How can a small protein grip a site that mixes greasy side chains, polar groups and exposed backbone? Covering hydrocarbon is usually rewarding, but every polar group stripped of water needs a new partner. That was the problem posed by our target, a PsbP C-terminal domain-containing protein from an Acidobacteriota bacterium.

Here is the target sequence: MRPSNLLLFVFLLFCAAATSGQQKRVSAPTPAAAKRPAAPAAGATRAIDTSRWKIYRSKKYEFEVKYPEAWIVNPGSGTGVDFIAIAKPYEAGEPHIAVTLAIQPNENPKKLSVKEWFAAQLRRLKATPESQGSVTIGGQPGMFMENTNNFGTQHDTFTLLHETDVLSFSYTRPGPFDPTCAAIVSSFRIVK

And here is the starting minibinder, 64 residues forming four strands and a helix: MKDVEVTVDFKDGKLRVKVTKIDDDDLYVVNIKYTIGGFIQPFAFLVKSDEQLERVVERVIEEL

Co-folded model of the target and the binder:
């Protein structure tokens, strides 16, 4: 497989799809599916020891995130990174577990709280998540939401950097809980 | 090993496809991310051919 051919092929496919007039959507909620089993195990499921995990550091945005040694870091252009599990044996063509960290500069120019910003985005996009709530991440306020699609349940966590920039973590899990992805997200810390 | 990355406008958002070679031969990570209004929908796949790459991109477009 030749990388330059892959890029050209993907580009031509996108050009064709972009002219199709597909109806846009944010992840559609699935009503009734969201009942989570037993909450009492939450404390026990935080038993993942991350002390020997690798550290991804962003000097520009002053944060750190930990990830398992066997996972790869795939830096995006600009302001993001994908942490990707490489399980063996591989099943080519099938979805893989990844945690995506993204920073969107100046997405909150009015300096709303993360809760107000999140509510405004839901209204603007006419989105209704299957579940949502407040969370603390990196010692600061955040919001989460979850939605199910054909690949599993997507979990999103949002917080603010410098009041105006939005940082998000996103991952899709096939089952009801993914302790490794949750631990990656929980490892987020503001540093200087 | 070089990454190949394309970003295009798609509906009201941005769709990024990034292909990264892993290991010594025929295995590639495909990271696809759709970003709209501060929200993202990320997808990750492993592929071994142009045909598999095309197929996973089509599956993602069908979700969007």

All structures and effects on binding came from prediction, so treat them as presumably reasonable guesses rather than measurements. Each candidate was made by mutating the running best binder and was then compared with it.

The first candidate carried R16N and L27M. Engineered into the starting design, these mutations tightened predicted binding, and they were kept. On the binder's second strand, Arg16 gave up a salt bridge with target Asp82, and its replacement only grazed Ser77. In a loop, the longer, flexible Met27 retained target Tyr90 and also reached Ala92. That extra packing may have outweighed the lost charge pair.

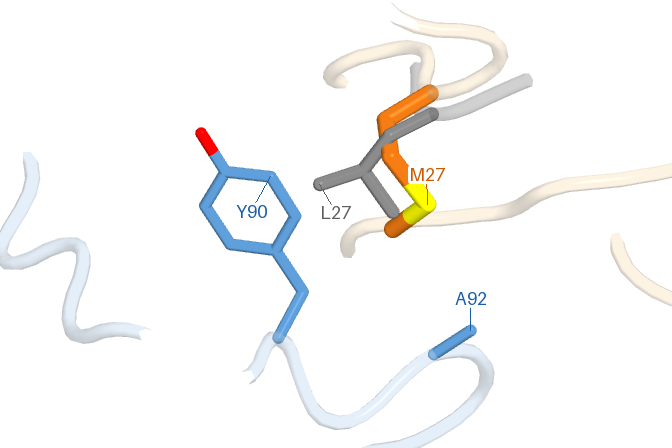
L27M beside target Tyr90 and Ala92, with the old side chain gray, the new one orange and target residues blue. Here and below, any dashes link polar atoms that lie close in one sampled model; the discussion ignores those that don't recur across predictions.

The D50E/V57E variant, modelled with the target, was seemingly a weaker binder. Both mutations lay in the binder's helix. Glu50 traded packing on target Met1 for a hydrogen bond to Asn5. Val57 had rested on target Leu13 and Phe14, whereas Glu57 lay against Phe9 and Leu12, probably poor company for a carboxylate.

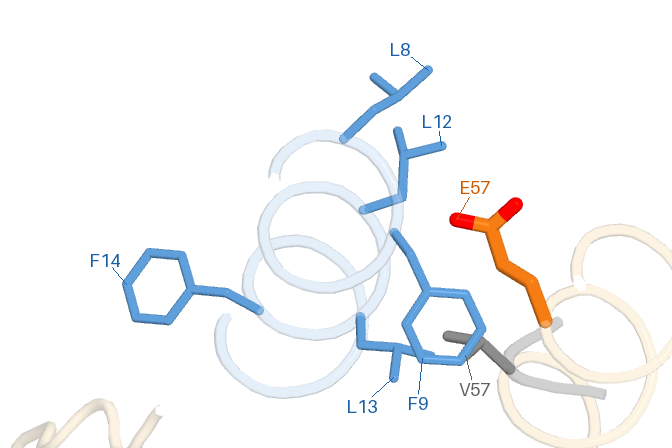
V57E with target Leu8, Phe9, Leu12, Leu13 and Phe14.

The V57A/E63D candidate showed reduced predicted binding. Both helix side chains became shorter: Ala57 kept target Leu13 but lost Phe14, while Asp63 kept the hydrogen bonds to target Asn150 but lost Asn149. Either loss of reach could have been responsible.

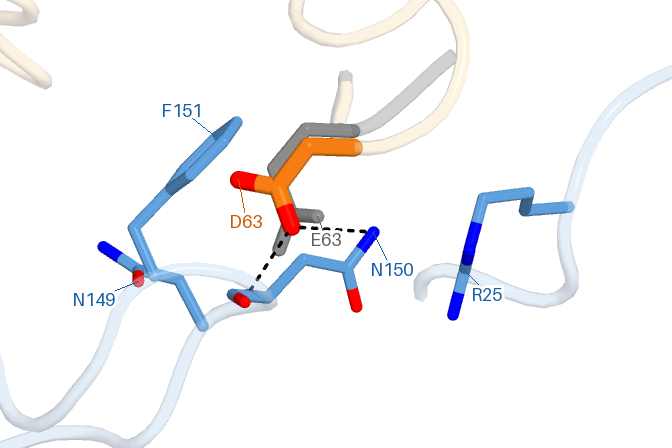
E63D with target Arg25, Asn149, Asn150 and Phe151.

Introduced together, F39V and L53Y greatly loosened predicted binding. On the binder's fourth strand, Phe39 had nestled among target Trp117, Phe118, Gln121, Leu122, Leu125, Met145 and Phe158. Valine reached only Leu125. Emptying this largely hydrophobic pocket was the likely cost, although Tyr53 in the helix also lost target Val10.

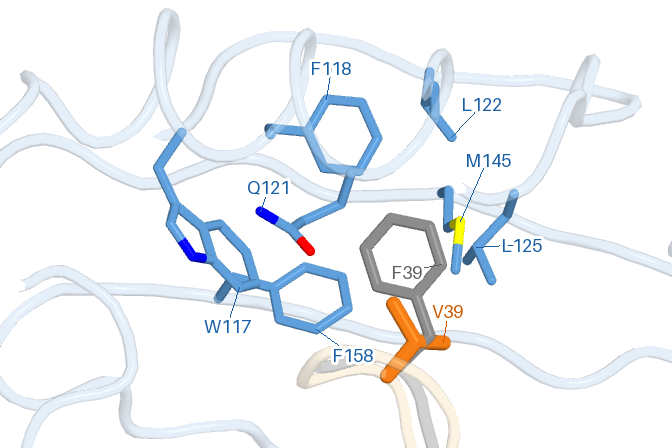
F39V with target Trp117, Phe118, Gln121, Leu122, Leu125, Met145 and Phe158.

The D25F/N31S/I40K variant was, in the model, a far weaker binder. The binder's loop residue Phe25 found target Ile86, and third-strand Ser31 hydrogen-bonded to target Asp82 in place of Asn74. Next to the binder's Phe39, Lys40 touched target Ala102 but lost the backbone hydrogen bond to Gln154. Perhaps a charge in so enclosed a spot unsettled the strand.

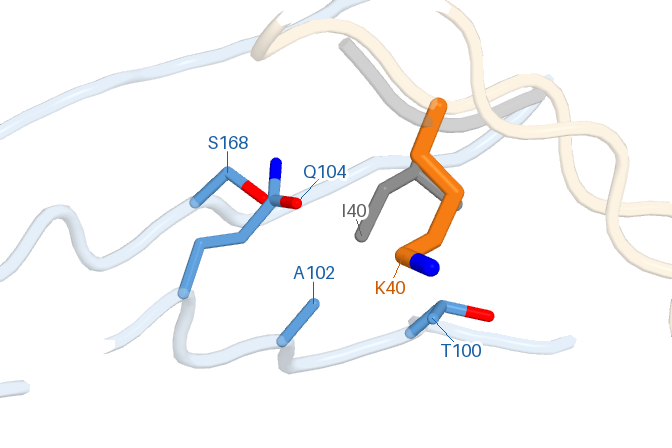
I40K with target Thr100, Ala102, Gln104 and Ser168.

The candidate combining D25K, K33S and A44V showed improved predicted binding and became the running best. Fourth-strand Val44 preserved the backbone pairing with target His96 and added packing on Ile84 and Ala98, as might suit a branched, strand-favoring residue. Binder Lys25 leaned on target Ile86, while third-strand Ser33 surrendered a salt bridge with target Asp82 and contact with Thr100. Once again, added packing may have compensated for a charge pair.

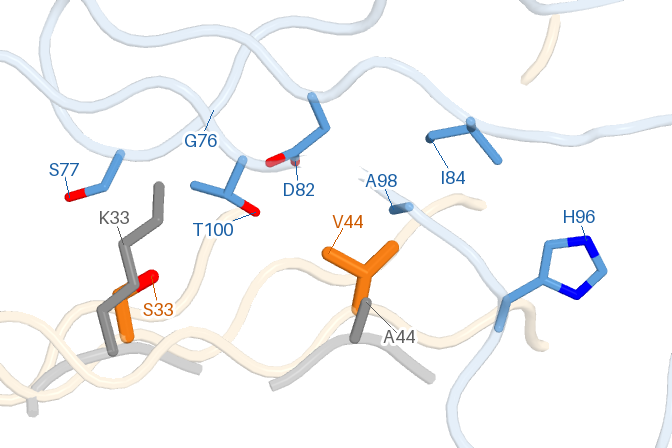
A44V and K33S with target Gly76, Ser77, Asp82, Ile84, His96, Ala98 and Thr100.

Engineered into the running best, F43W, Q52K and E54Y left predicted binding about the same and were not kept. The larger ring of fourth-strand Trp43 retained target Phe151 and added Pro95. In the helix, Lys52 lost the hydrogen bond to target Tyr90 and Tyr54 lost target Phe9. The binder's Glu51 took over the Tyr90 bond, possibly cushioning the change.

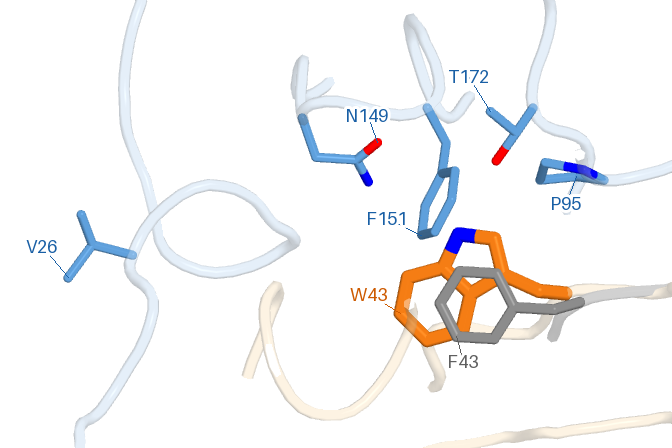
F43W with target Val26, Pro95, Asn149, Phe151 and Thr172.

Modelled in complex, the V44L/F45L/R59M variant appeared to bind far more weakly, and its pose shifted. Binder Leu44 lost the backbone pairing with target His96. Leu45 left the surface that Phe45 had covered, formed by target Gly93, Glu94, Pro95 and Phe151, and met Phe9 instead. In the helix, Met59 could not replace arginine's hydrogen bond to the target's Gly93 backbone. Several neighboring supports apparently gave way together.

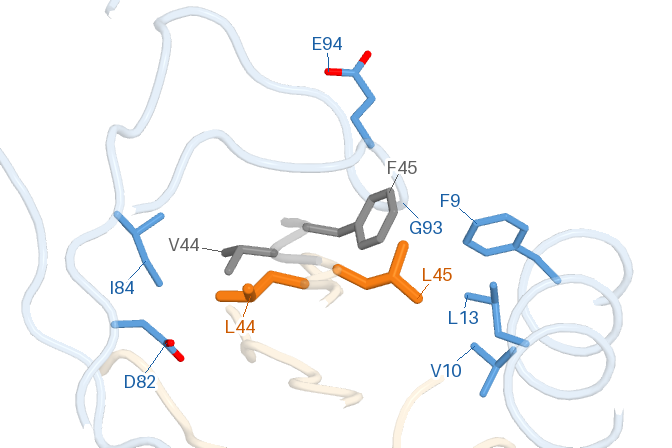
V44L and F45L with target Phe9, Val10, Leu13, Asp82, Ile84, Gly93 and Glu94.

The Y34H/F45W candidate showed lower predicted affinity. Binder Tyr34, on the third strand, had only skimmed target Ser27, and histidine made no lasting contact. Trp45 hydrogen-bonded to the backbone of the target's Gly93–Glu94 stretch but lost Phe151, suggesting that a bigger ring fitted less well despite its extra donor.

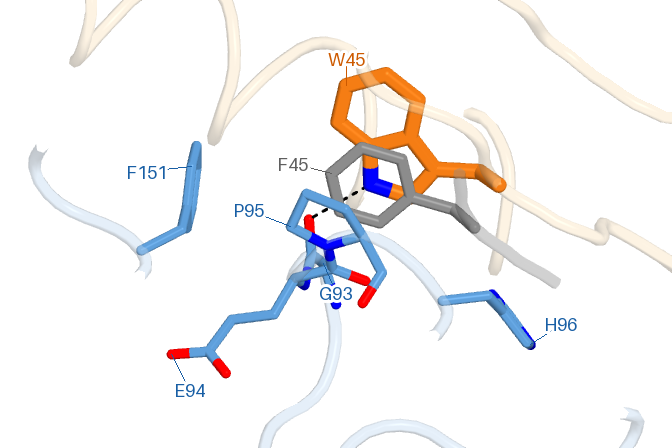
F45W with target Gly93, Glu94, Pro95, His96 and Phe151.

Added to the running best, K18V, I40L and Q52E tightened predicted binding and were carried forward. Second-strand Val18 lost a hydrogen bond to the target's Gly76 backbone, but the binder's Lys2 moved in, bonding to the backbones of target Gly76 and Gly78. Leu40 kept its backbone bond to target Gln154 while losing Ala102, and Glu52 kept the bond to target Tyr90. The mutated residues' own contacts did not explain the gain, though the recruited Lys2 may have helped.

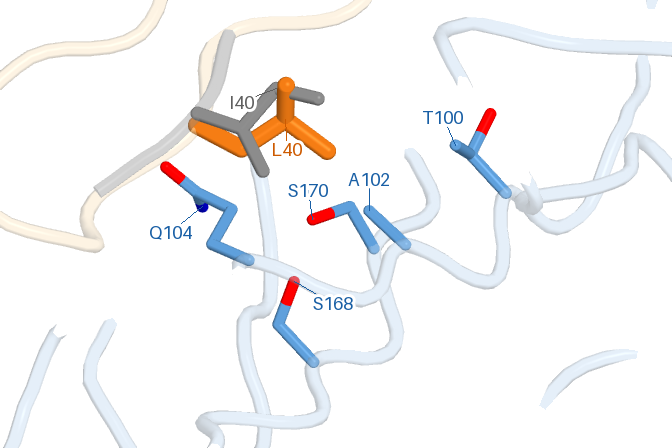
I40L with target Thr100, Ala102, Gln104, Ser168 and Ser170.

The F45Q/R59Y variant was predicted to be a much weaker binder, with a shifted pose. Binder Gln45 hydrogen-bonded to the target's Gly93 backbone but let go of Pro95 and Phe151. Tyr59 retained target Phe151 but lost arginine's Gly93 bond and its salt bridge with Glu94. This loop seemed to need both a flat ring and a cationic donor, although neither was changed alone.

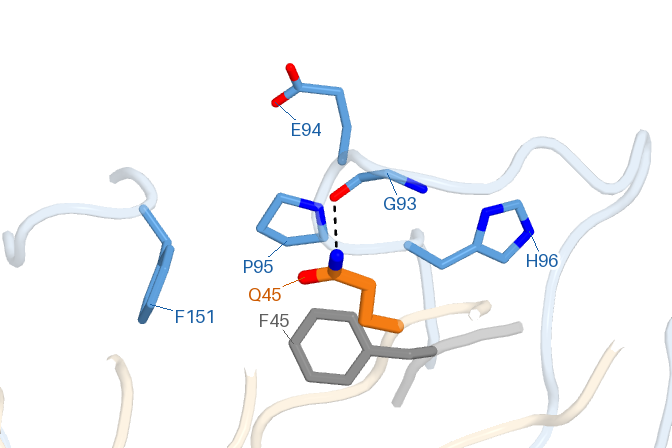
F45Q with target Gly93, Glu94, Pro95, His96 and Phe151.

The candidate with F10L, E52V and L64A showed sharply reduced predicted binding. First-strand Phe10 had scarcely touched target Ala17, and the binder's terminal Leu64 had no steady partner. Val52 could not hydrogen-bond to target Tyr90, and the pose moved. These contacts hardly explained so large a drop, and the binder's own fold may have suffered.

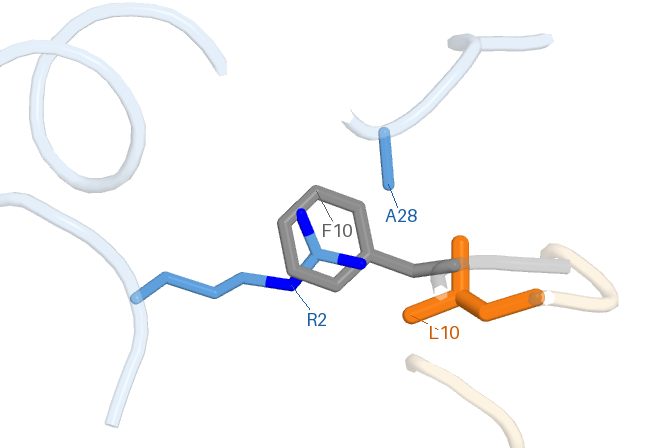
F10L with target Arg2 and Ala28, the old binder laid onto the new pose.

Engineered into the running best, V8D and F43Y preserved predicted binding and were not adopted. First-strand Asp8 touched target Phe14, where valine had made no steady contact. Tyr43 stayed on target Phe151 and added a hydrogen bond to Asn149, perhaps merely replacing one to water.

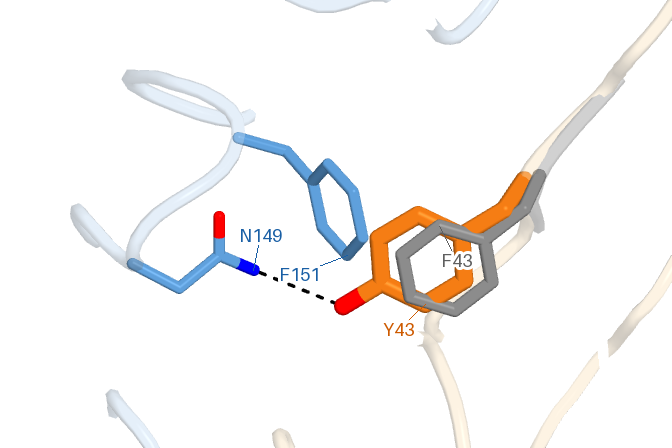
F43Y with target Asn149 and Phe151.

The I36H/E52F/L53V variant, as modelled, was seemingly a weaker binder. Third-strand His36 barely reached target Leu125, on which isoleucine had packed. In the helix, Phe52 lost the hydrogen bond to target Tyr90 and Val53 lost target Met1. Each mutation gave something up, so the cost may have been shared.

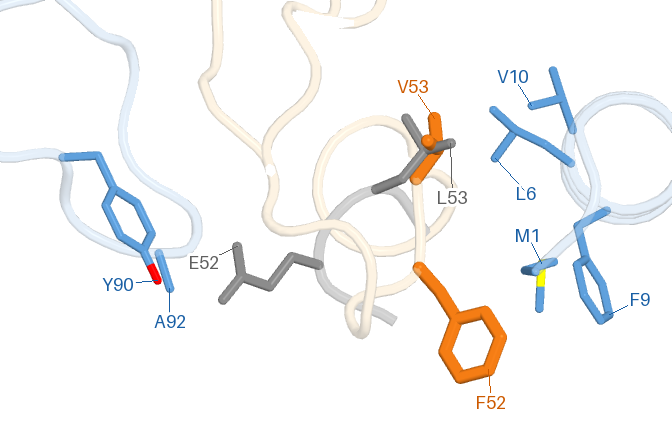
L53V and E52F with target Met1, Leu6, Phe9, Val10, Tyr90 and Ala92.

The N16S/L40Q candidate showed essentially unchanged predicted binding and was not kept. Binder Ser16 maintained the hydrogen bond to target Ser77. Gln40 retained the backbone bond to target Gln154 and added bonds to Ser168 and Ser170, so this position apparently accepted a neutral polar group that found partners.

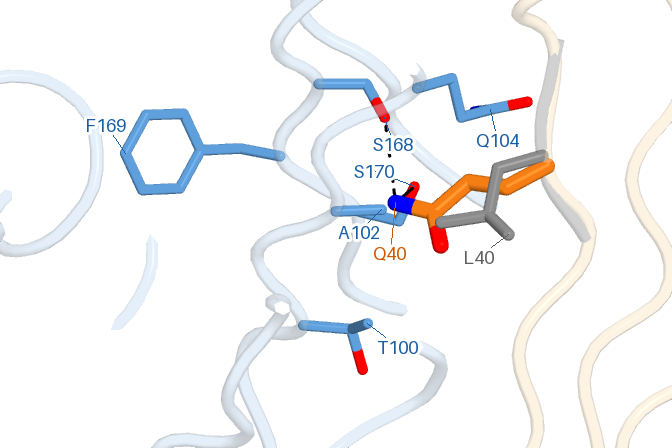
L40Q with target Thr100, Ala102, Gln104, Ser168, Phe169 and Ser170.

The overall best was therefore the tenth candidate, carrying R16N, K18V, D25K, L27M, K33S, I40L, A44V and Q52E. It was predicted to bind far better than the start, with a confidently modelled interface.

Here is its sequence: MKDVEVTVDFKDGKLNVVVTKIDDKDMYVVNISYTIGGFLQPFVFLVKSDEELERVVERVIEEL

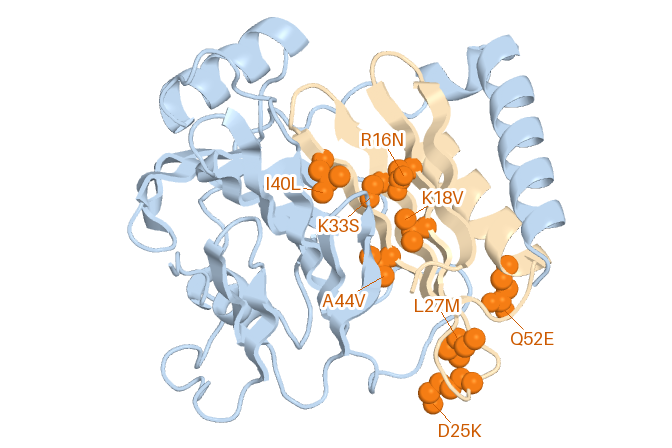
The final complex, with the target pale blue, the binder pale orange and side chains that differ from the start as orange spheres.

So what did this target want? Bearing in mind that mutations always came in groups, the predictions favored a binder anchored by its fourth strand: Phe39 filling the hydrophobic pocket, an uncharged residue at 40 keeping its backbone bond to target Gln154, an aromatic at 43 against target Phe151, a compact valine at 44 pairing with target His96, and Phe45 covering the loop around target Pro95. From the binder's helix, they favored Arg59 for that same loop, a hydrogen-bonding residue at 52 for target Tyr90, hydrophobic Leu53 and Val57, and Glu63 reaching target Asn150.

The predictions argued against shrinking binder Phe39, replacing Phe45 or Arg59, and placing lysine at 40 or glutamate at 57. Salt bridges to target Asp82 appeared dispensable, and extra hydrogen bonds did not reliably improve predicted binding.